# Substitutions in a nanobody against an acyl-CoA-binding protein-like target

The target is an acyl-CoA-binding protein-like sequence, possibly a single domain, from the fish group Percomorphaceae. The site combines helical surface with loop residues and mixes hydrophobic and charged side chains.

Target sequence: MSCFQDLLNQQSEGAAESCHFHTAVMNESFEKAVEEVKNLKQRPGYGDLGEIYGLYKQATVGDVNIGRPSIFDLPGRGKWDSWERRKGLGKDEAKVAYVELVEDLKIKYGI

Starting nanobody (VHH): EVQLVESGGGVVQPGGSLRLSCAASGFILSSYDTYWYRQAAGIERELIAAIETDGTISYVDSVKGRFTISRDNSENTMYLQMNSLRAEDTGLYYCARPSKPGSRISGFGGVKLSWGQGTLVTVSS

Folding the sequences together gives this model.
């Protein structure tokens, strides 16, 4: 049983030993997606940039751990809000969601 | 009827102080994020201070340490205490709130605001 498949279905069975191999594969897919998003042919719109940021932070840091940026930093506030919406999502789940987002963005913006 | 009415503007020398009031009617002030904006001649209105429903208070850098926003919920009134006034503080001062209930200024743009009429502050020697 694939950890990637379990993560996609949100039905992890708690088989930690069987997931060690698939965690390495998922981390490779995540790192590939991080590089691919930098190479999109068109610059993503502001909303998509916020989603990229929020899932990246959830995947690498976990839940928001800083306060909401000042109203005078609207771009930062938008990024933070995108991250805060992902609160409670596990890091591995966030990596899967990030990979899926990047696949959608490659279709939308070209690669 | 939703109204925001500013008062307290006037002519003051540099270094002086003024206290602006924003009296709200037709809604509960503390249930909305509320803002002070100012508009100098020939310039778009700029946000200078905010008090949000969670109690967060923010200021633009040019007024930090000189201006204090506050709210008196029993009077349904927001205030702006302006100290150490400078010539560049001259302008029309407006209070504002989001037009729709639950709407908040965010990083994704477009919140329509409801405004008061403005009160003029002139700082001159």
């Amino acid at each position: 049983m694939s950890c990637f498949q379990d993560l996609l279905n949100q039905q992890s069975e708690g088989a930690a030993e069987s997931c060690h191999f698939h965690t390495a594969v998922m981390n490779e897919s995540f790192e590939k997606a991080v590089e691919e998003v930098k190479n999109l042919k068109q610059r993503p719109g502001y909303g998509d940039l916020g989603e990229i940021y929020g899932l990246y932070k959830q995947a690498t840091v976990g839940d928001v751990n800083i306060g909401r940026p000042s109203i005078f930093d609207l771009p930062g506030r938008g990024k933070w809000d995108s991250w805060e919406r992902r609160k409670g999502l596990g890091k591995d789940e966030a990596k899967v969601a990030y990979v899926e987002l990047v696949e959608d963005l490659k279709i939308k913006y070209g690669i | 009827e939703v109204q925001l009415v500013e008062s307290g503007g006037g002519v003051v020398q540099p270094g002086g102080s003024l206290r602006l009031s924003c009296a709200a009617s037709g809604f509960i002030l503390s249930s909305y994020d509320t803002y002070w904006y100012r508009q100098a001649a020939g310039i778009e209105r700029e946000l200078i201070a905010a008090i949000e429903t969670d109690g967060t208070i923010s200021y633009v850098d040019s007024v930090k340490g000189r201006f204090t926003i506050s709210r008196d919920n029993s009077e349904n009134t927001m205030y702006l205490q302006m100290n150490s006034l400078r010539a560049e503080d001259t302008g029309l001062y407006y209070c504002a709130r989001p037009s729709k209930p639950g709407s908040r200024i965010s990083g994704f743009g477009g919140v329509k605001l409801s405004w008061g009429q403005g009160t003029l502050v002139t700082v001159s020697s």

All structures and outcomes here are computed predictions, untested by experiment. Numbering is sequential along each chain and follows no antibody scheme.

At the start, binder Y35, L47, A50 and I105 gather around target I71, while binder L47, S58 and V60 meet target F72. Binder E52 forms a salt bridge with target R77, and binder F108 rests against target Y46 and G78. Binder R104 lies near the like charge of target R68.

## Mutant 1: I28T and L29I

Both substitutions replace CDR1 residues that have no lasting target contact. Under this pair, the predicted interface becomes neither stronger nor weaker, and the starting design stays. The mutant's placement is uncertain, but the result fits positions outside the interface.

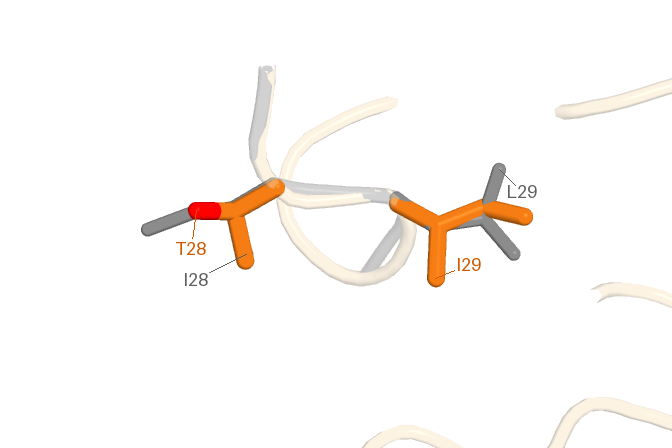
I28T and L29I are overlaid on the earlier pose, with old side chains gray and new ones orange; target residues, blue in close-ups, are too distant to appear. Here and below, any dashes link polar atoms that lie close in one sampled model; the discussion ignores those that don't recur across predictions.

## Mutant 2: Y59L and S106Y

Binder Y59 in CDR2 grazes target F72, and binder S106 in CDR3 brushes target R68, L74, R77 and D81. The pair is likely an improvement, and both substitutions carry forward.

Binder L59 remains marginal, whereas Y106 hydrogen-bonds to target R68 and lies against I71, L74 and R77. Target L74 also gains packing from binder I105 and a backbone hydrogen bond from binder G107, and binder F108 reaches target L49. Binder Y35 and A50 leave target I71, and binder R104 moves away from target R68. Tyrosine's ring and hydroxyl plausibly suit this mixed surface, though neither substitution is tested alone.

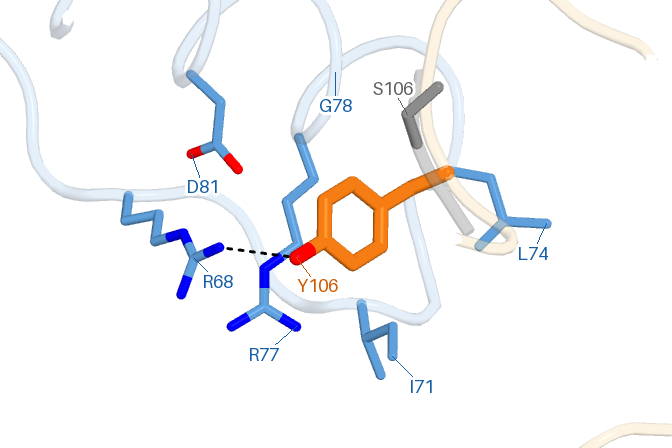
S106Y is shown among target R68, I71, L74, R77 and D81, with the old binder overlaid on the new pose.

## Mutant 3: G107Y

Binder G107 in CDR3 shares a backbone hydrogen bond with target L74. For G107Y, predicted binding is lower than for the best design so far, and the mutant is dropped. No reliable pose emerges; this arrangement of the loop may lack room for a ring.

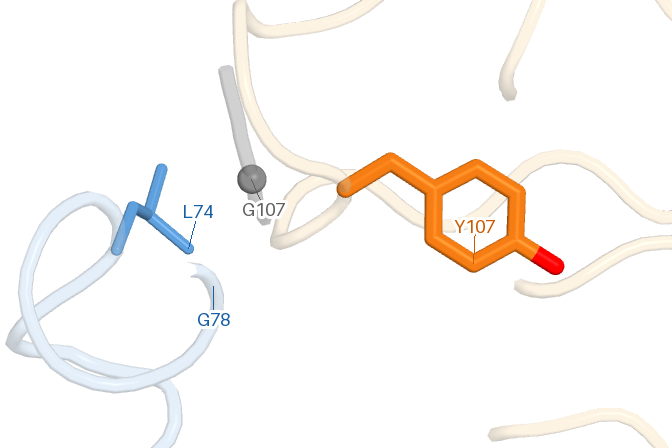
G107Y is shown beside target L74 and G78.

## Mutant 4: S58R and G107Y

Binder S58 in CDR2 sits against target F72, and binder G107 bonds to the backbone of target L74. On this prediction, the pair would make binding much weaker, so it is discarded. The new contacts are uncertain, but the loss exceeds that of G107Y alone, suggesting an added cost from arginine.

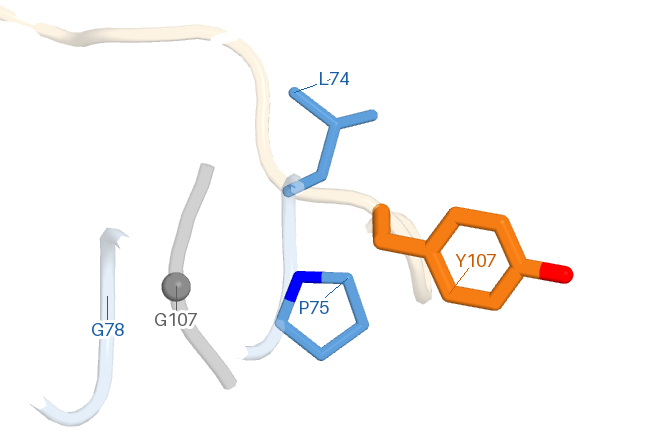
G107Y is overlaid on the earlier pose near target L74, P75 and G78.

## Mutant 5: I57P

Binder I57 in CDR2 makes no consistent target contact. Under I57P, the modelled interface becomes far weaker, and isoleucine stays. Contacts do not explain this, and the pose is unresolved. Proline may distort the backbone that positions neighbouring S58.

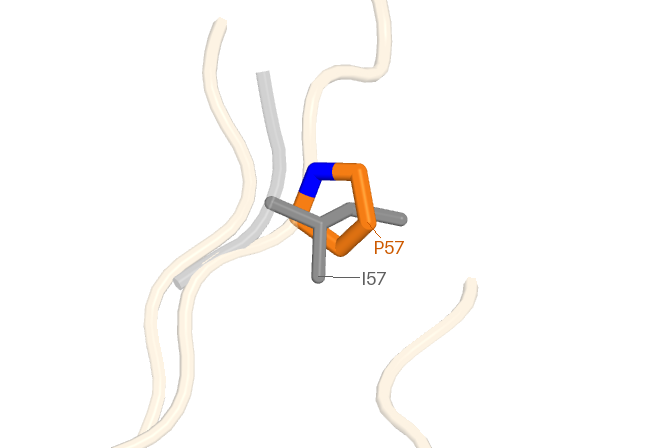
I57P is overlaid on the earlier pose, with no target residue near enough to draw.

## Mutant 6: E52A and Y106W

Binder E52 in CDR2 pairs with target R77, while binder Y106 bonds to target R68 and covers I71, L74 and R77. The pair is likely a large setback and is not kept. There is no dependable pose to inspect. Losing the carboxylate, or trading tyrosine's hydroxyl for a larger ring, could each be responsible.

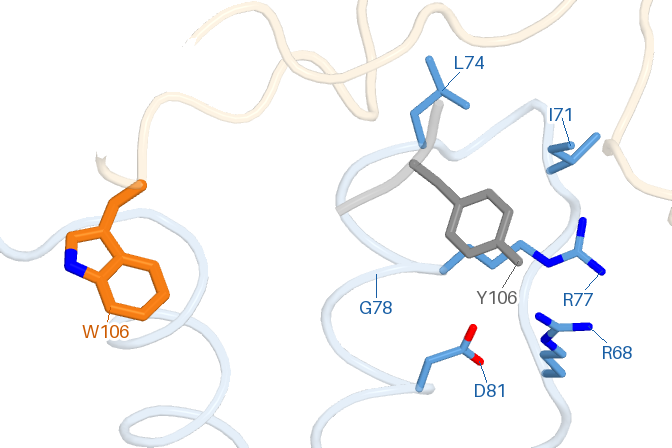
Y106W is overlaid on the earlier pose among target R68, I71, L74 and R77.

## Mutant 7: I57L, Y106N and G107A

Binder I57 has no regular partner, Y106 engages target R68, I71, L74 and R77, and binder G107 bonds to target L74. For this trio, computed binding is about steady, and the best design so far stands.

Binder L57 stays out of contact, N106 only skims target L74, and binder A107 meets target L74 and P75. Binder Y35 regains target I71, and target R68 acquires a salt bridge from binder E52 along with the nearby like charge of binder R104. Binder F108 loses target L49, G50 and Y53. The gains and losses appear to cancel.

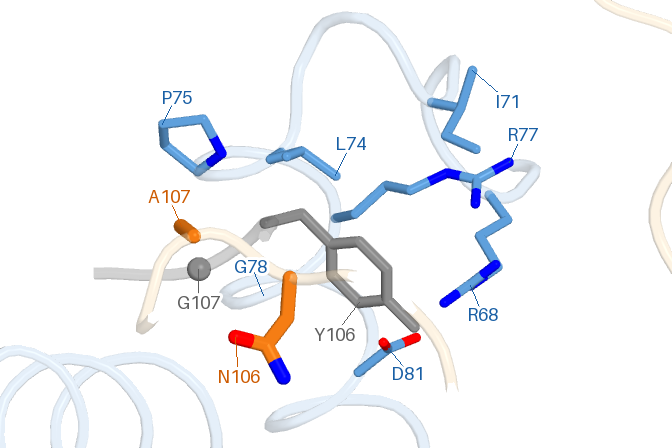
Y106N and G107A are shown with target R68, I71, L74, P75 and R77.

## Mutant 8: L59Y and I105F

Binder L59 lightly touches target F72, and binder I105 in CDR3 nestles against target I71 and L74. On this prediction, the pair would make binding weaker, so neither is retained. The mutant cannot be placed reliably. Phenylalanine may fit poorly where branched isoleucine sits, though restoring Y59 could also matter.

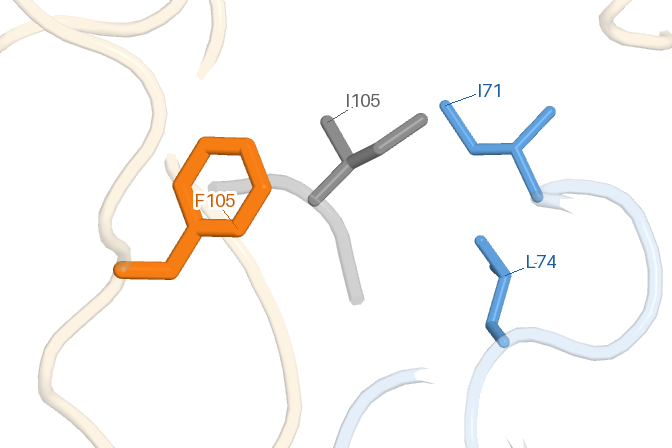
I105F is overlaid on the earlier pose beside target I71 and L74.

## Mutant 9: S58R

Binder S58 lies against target F72. Under S58R alone, the predicted interface becomes far weaker, and serine stays. No clear pose results, but a long, charged side chain plausibly crowds this close approach to an aromatic ring.

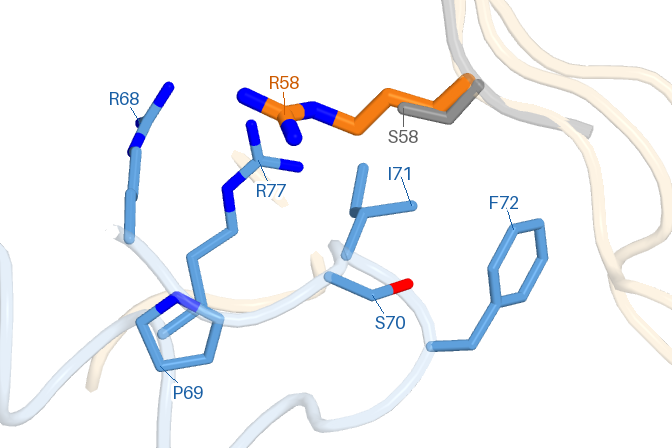
S58R is overlaid on the earlier pose near target R68, I71, F72 and R77.

## Mutant 10: S99P

Binder S99 in CDR3 has no persistent target contact. S99P is likely a major setback, and this mutant is set aside. Its pose is uncertain and contacts offer no explanation; proline may reshape the loop unfavorably in this sequence context.

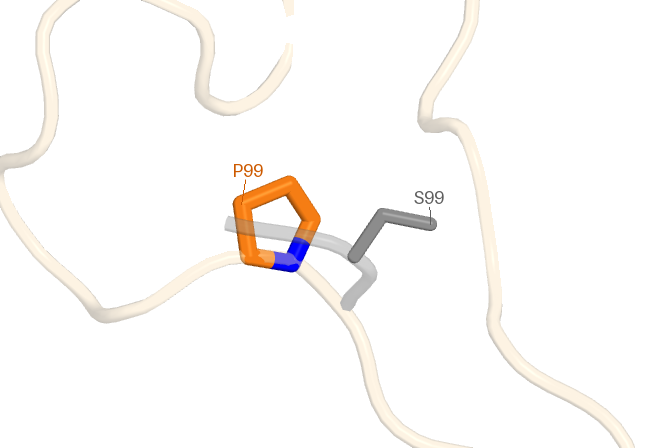
S99P is overlaid on the earlier pose, with no target residue within drawing range.

## Mutant 11: S58R, S103G and G107Y

Binder S58 contacts target F72, binder S103 in CDR3 has no stable partner, and binder G107 bonds to target L74. For this combination, expected binding is much lower, and it is dropped. The geometry is unresolved, but the result matches the other mutants carrying S58R.

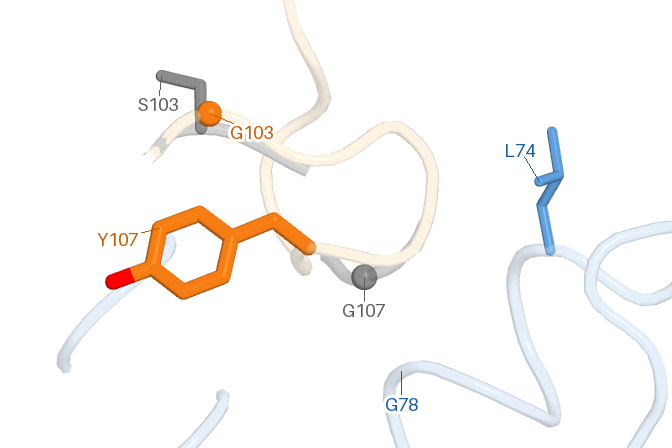
G107Y and S103G are overlaid on the earlier pose with target L74 and G78.

## Mutant 12: S99P, S103G and G107Y

Of these CDR3 residues, only G107 holds the target, through its backbone bond to target L74. On this prediction, the trio would make binding stronger, and it becomes the best design so far.

The pose shifts. Binder P99 stays out of contact, the G103 backbone bonds to target R68, and binder Y107 lies against target Y46 and G47. Target I71 exchanges binder I105 and Y106 for Y35 and A50. Binder Y35 also meets target L74, and binder Y106 loses its bond to target R68. Since S99P and G107Y each hurt alone, the benefit appears to depend on the combination, perhaps through a new loop shape.

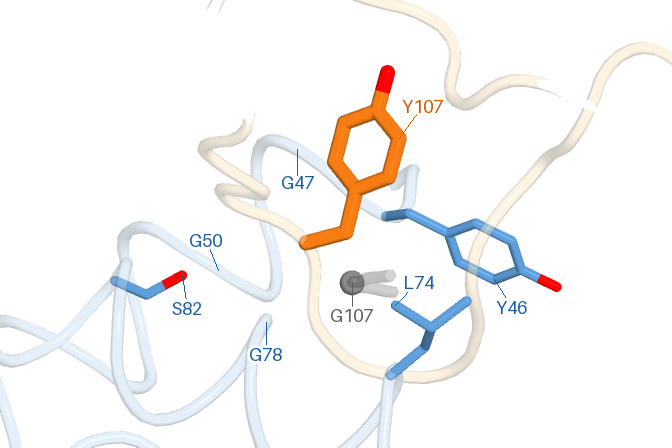
G107Y is shown among target Y46, G47, G50, L74, G78 and S82.

## Mutant 13: Y107G

Binder Y107 rests on target Y46 and G47. Under Y107G, the modelled interface becomes far stronger, and glycine carries forward.

The G107 backbone now hydrogen-bonds to the backbones of target G78 and K79, and to target S82. Binder V111 gains target P75, while binder A50 leaves target I71. Removing the side chain probably lets the loop settle against the helix. The preceding gain therefore does not require tyrosine: S99P and S103G together do better without it.

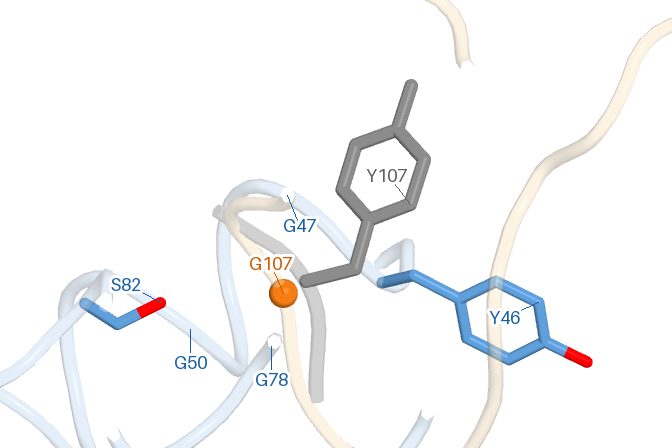
Y107G is shown with target Y46, G47, G50, G78 and S82.

## Mutant 14: Y35H

Binder Y35 in CDR1 presses against target I71 and L74. Y35H is likely a severe setback, so tyrosine stays. No trustworthy pose is available, but the smaller, more polar histidine probably covers these aliphatic side chains less well.

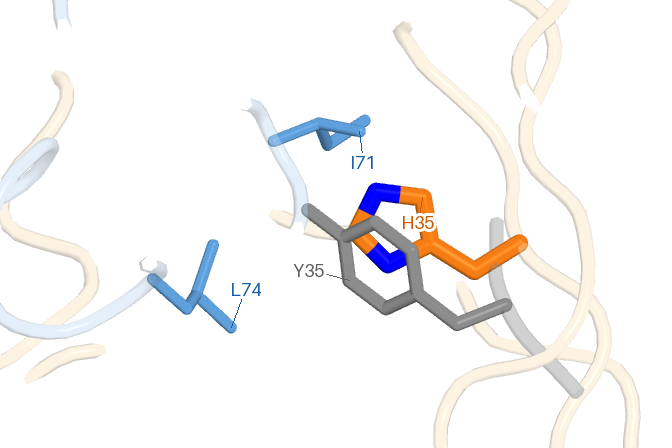
Y35H is shown beside target I71 and L74.

## Mutant 15: L59Y and Y106S

Binder L59 grazes target F72, and binder Y106 now lies along target D81 and R85. For this double reversion, predicted binding is much lower, and it is rejected. The new contacts are unknown. Losing the ring at 106 is a plausible cause, though both mutants containing L59Y fare poorly.

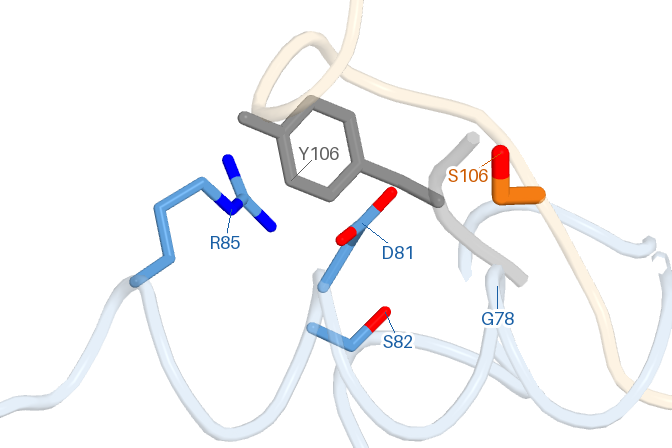
Y106S is shown with target G78, D81, S82 and R85.

## Mutant 16: G103S and I105F

The binder's G103 backbone bonds to target R68; binder I105 touches target G78 and bonds through its backbone to target D81. On this prediction, the pair would make binding far weaker, and neither is kept. With the pose unsettled, the cause is open: serine may disfavor a turn that glycine allows, or phenylalanine may crowd the helix.

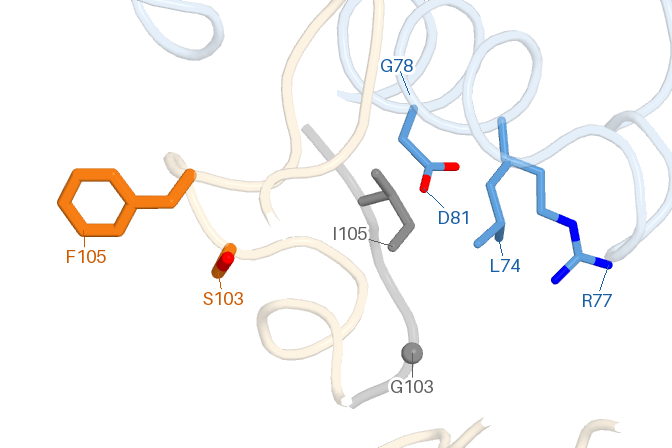
I105F and G103S are overlaid on the earlier pose near target L74, R77, G78 and D81.

## Mutant 17: K112R

Binder K112 in CDR3 just reaches target Y46. Under K112R, the computed interface becomes weaker, so lysine stays. Arginine preserves the charge but holds no lasting contact, a small change that does not readily explain the loss.

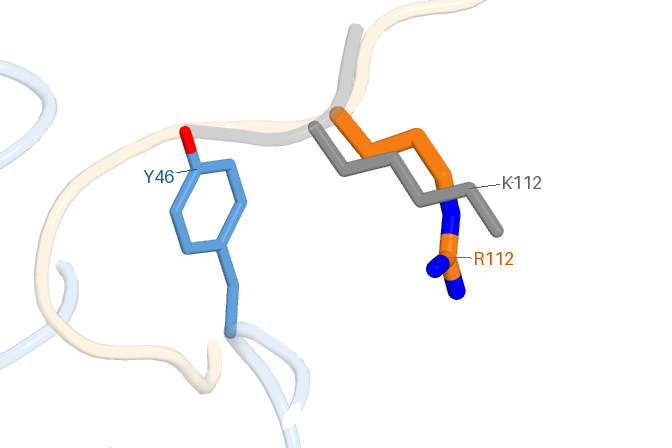
K112R is shown near target Y46.

## Mutant 18: K100S, V111I and K112L

In CDR3, K100 has no regular target contact, V111 sits against target L74 and P75, and binder K112 brushes target Y46. The trio is likely a setback and is not adopted. Binder S100 remains out of contact, I111 keeps valine's partners, and L112 settles onto target Y46. These contacts do not account for the loss; removing two positive charges may contribute.

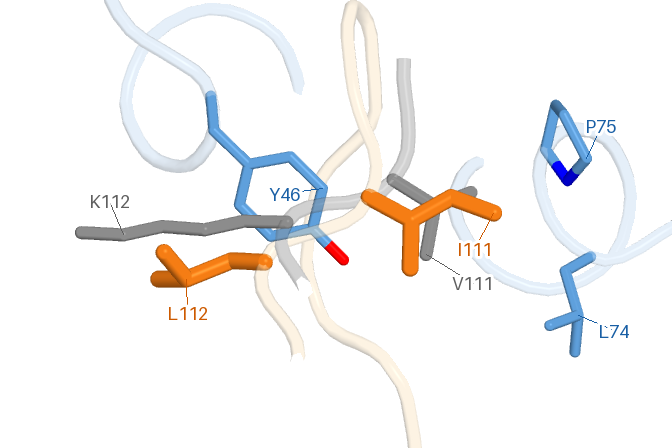
V111I and K112L are shown with target Y46, L74 and P75.

## The resulting design

The best design overall is mutant 13, which carries Y59L, S99P, S103G and S106Y. It is predicted to bind far better than the start, with moderate confidence in its modelled interface.

Final sequence: EVQLVESGGGVVQPGGSLRLSCAASGFILSSYDTYWYRQAAGIERELIAAIETDGTISLVDSVKGRFTISRDNSENTMYLQMNSLRAEDTGLYYCARPPKPGGRIYGFGGVKLSWGQGTLVTVSS

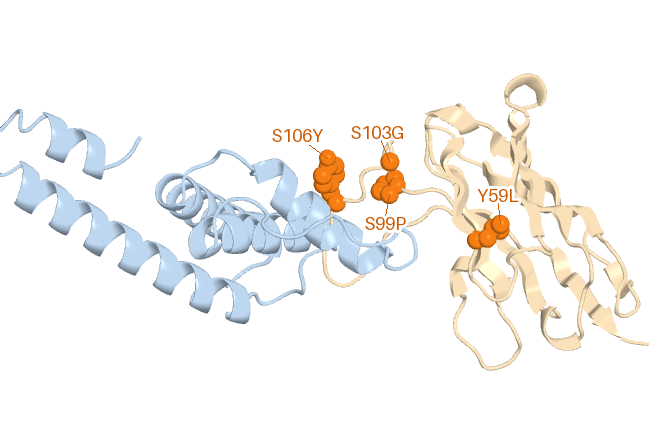
The whole complex is shown with the target pale blue, the binder pale orange and the side chains that differ from the start as orange spheres.

## What this target wants from a binder

The predictions favor hydrophobic cover for target I71, F72, L74 and P75, supplied by aromatic Y35 and aliphatic L47, V60 and V111 on the binder, with a small serine at 58. Salt bridges join binder E52 to target R77 and binder R104 to target D81, although R104 remains near positive target R68.

They also favor a CDR3 that approaches closely enough to bond through its backbone. Glycine at 103, paired with proline at 99, reaches target R68, and glycine at 107 meets target G78, K79 and S82. Larger side chains flank these bonds: binder I105 against target G78, binder Y106 against target D81 and R85, and binder F108 against target L49, Y53 and K79, with a backbone bond to target Y46.

The predictions disfavor arginine at binder 58 or 112, proline at 57 and histidine at 35. E52A, L59Y, G103S, I105F, Y106W and Y106S are suspect, but appear only in combinations. CDR3 substitutions are best judged together, since proline at 99 is unfavorable alone yet favorable alongside glycine at 103.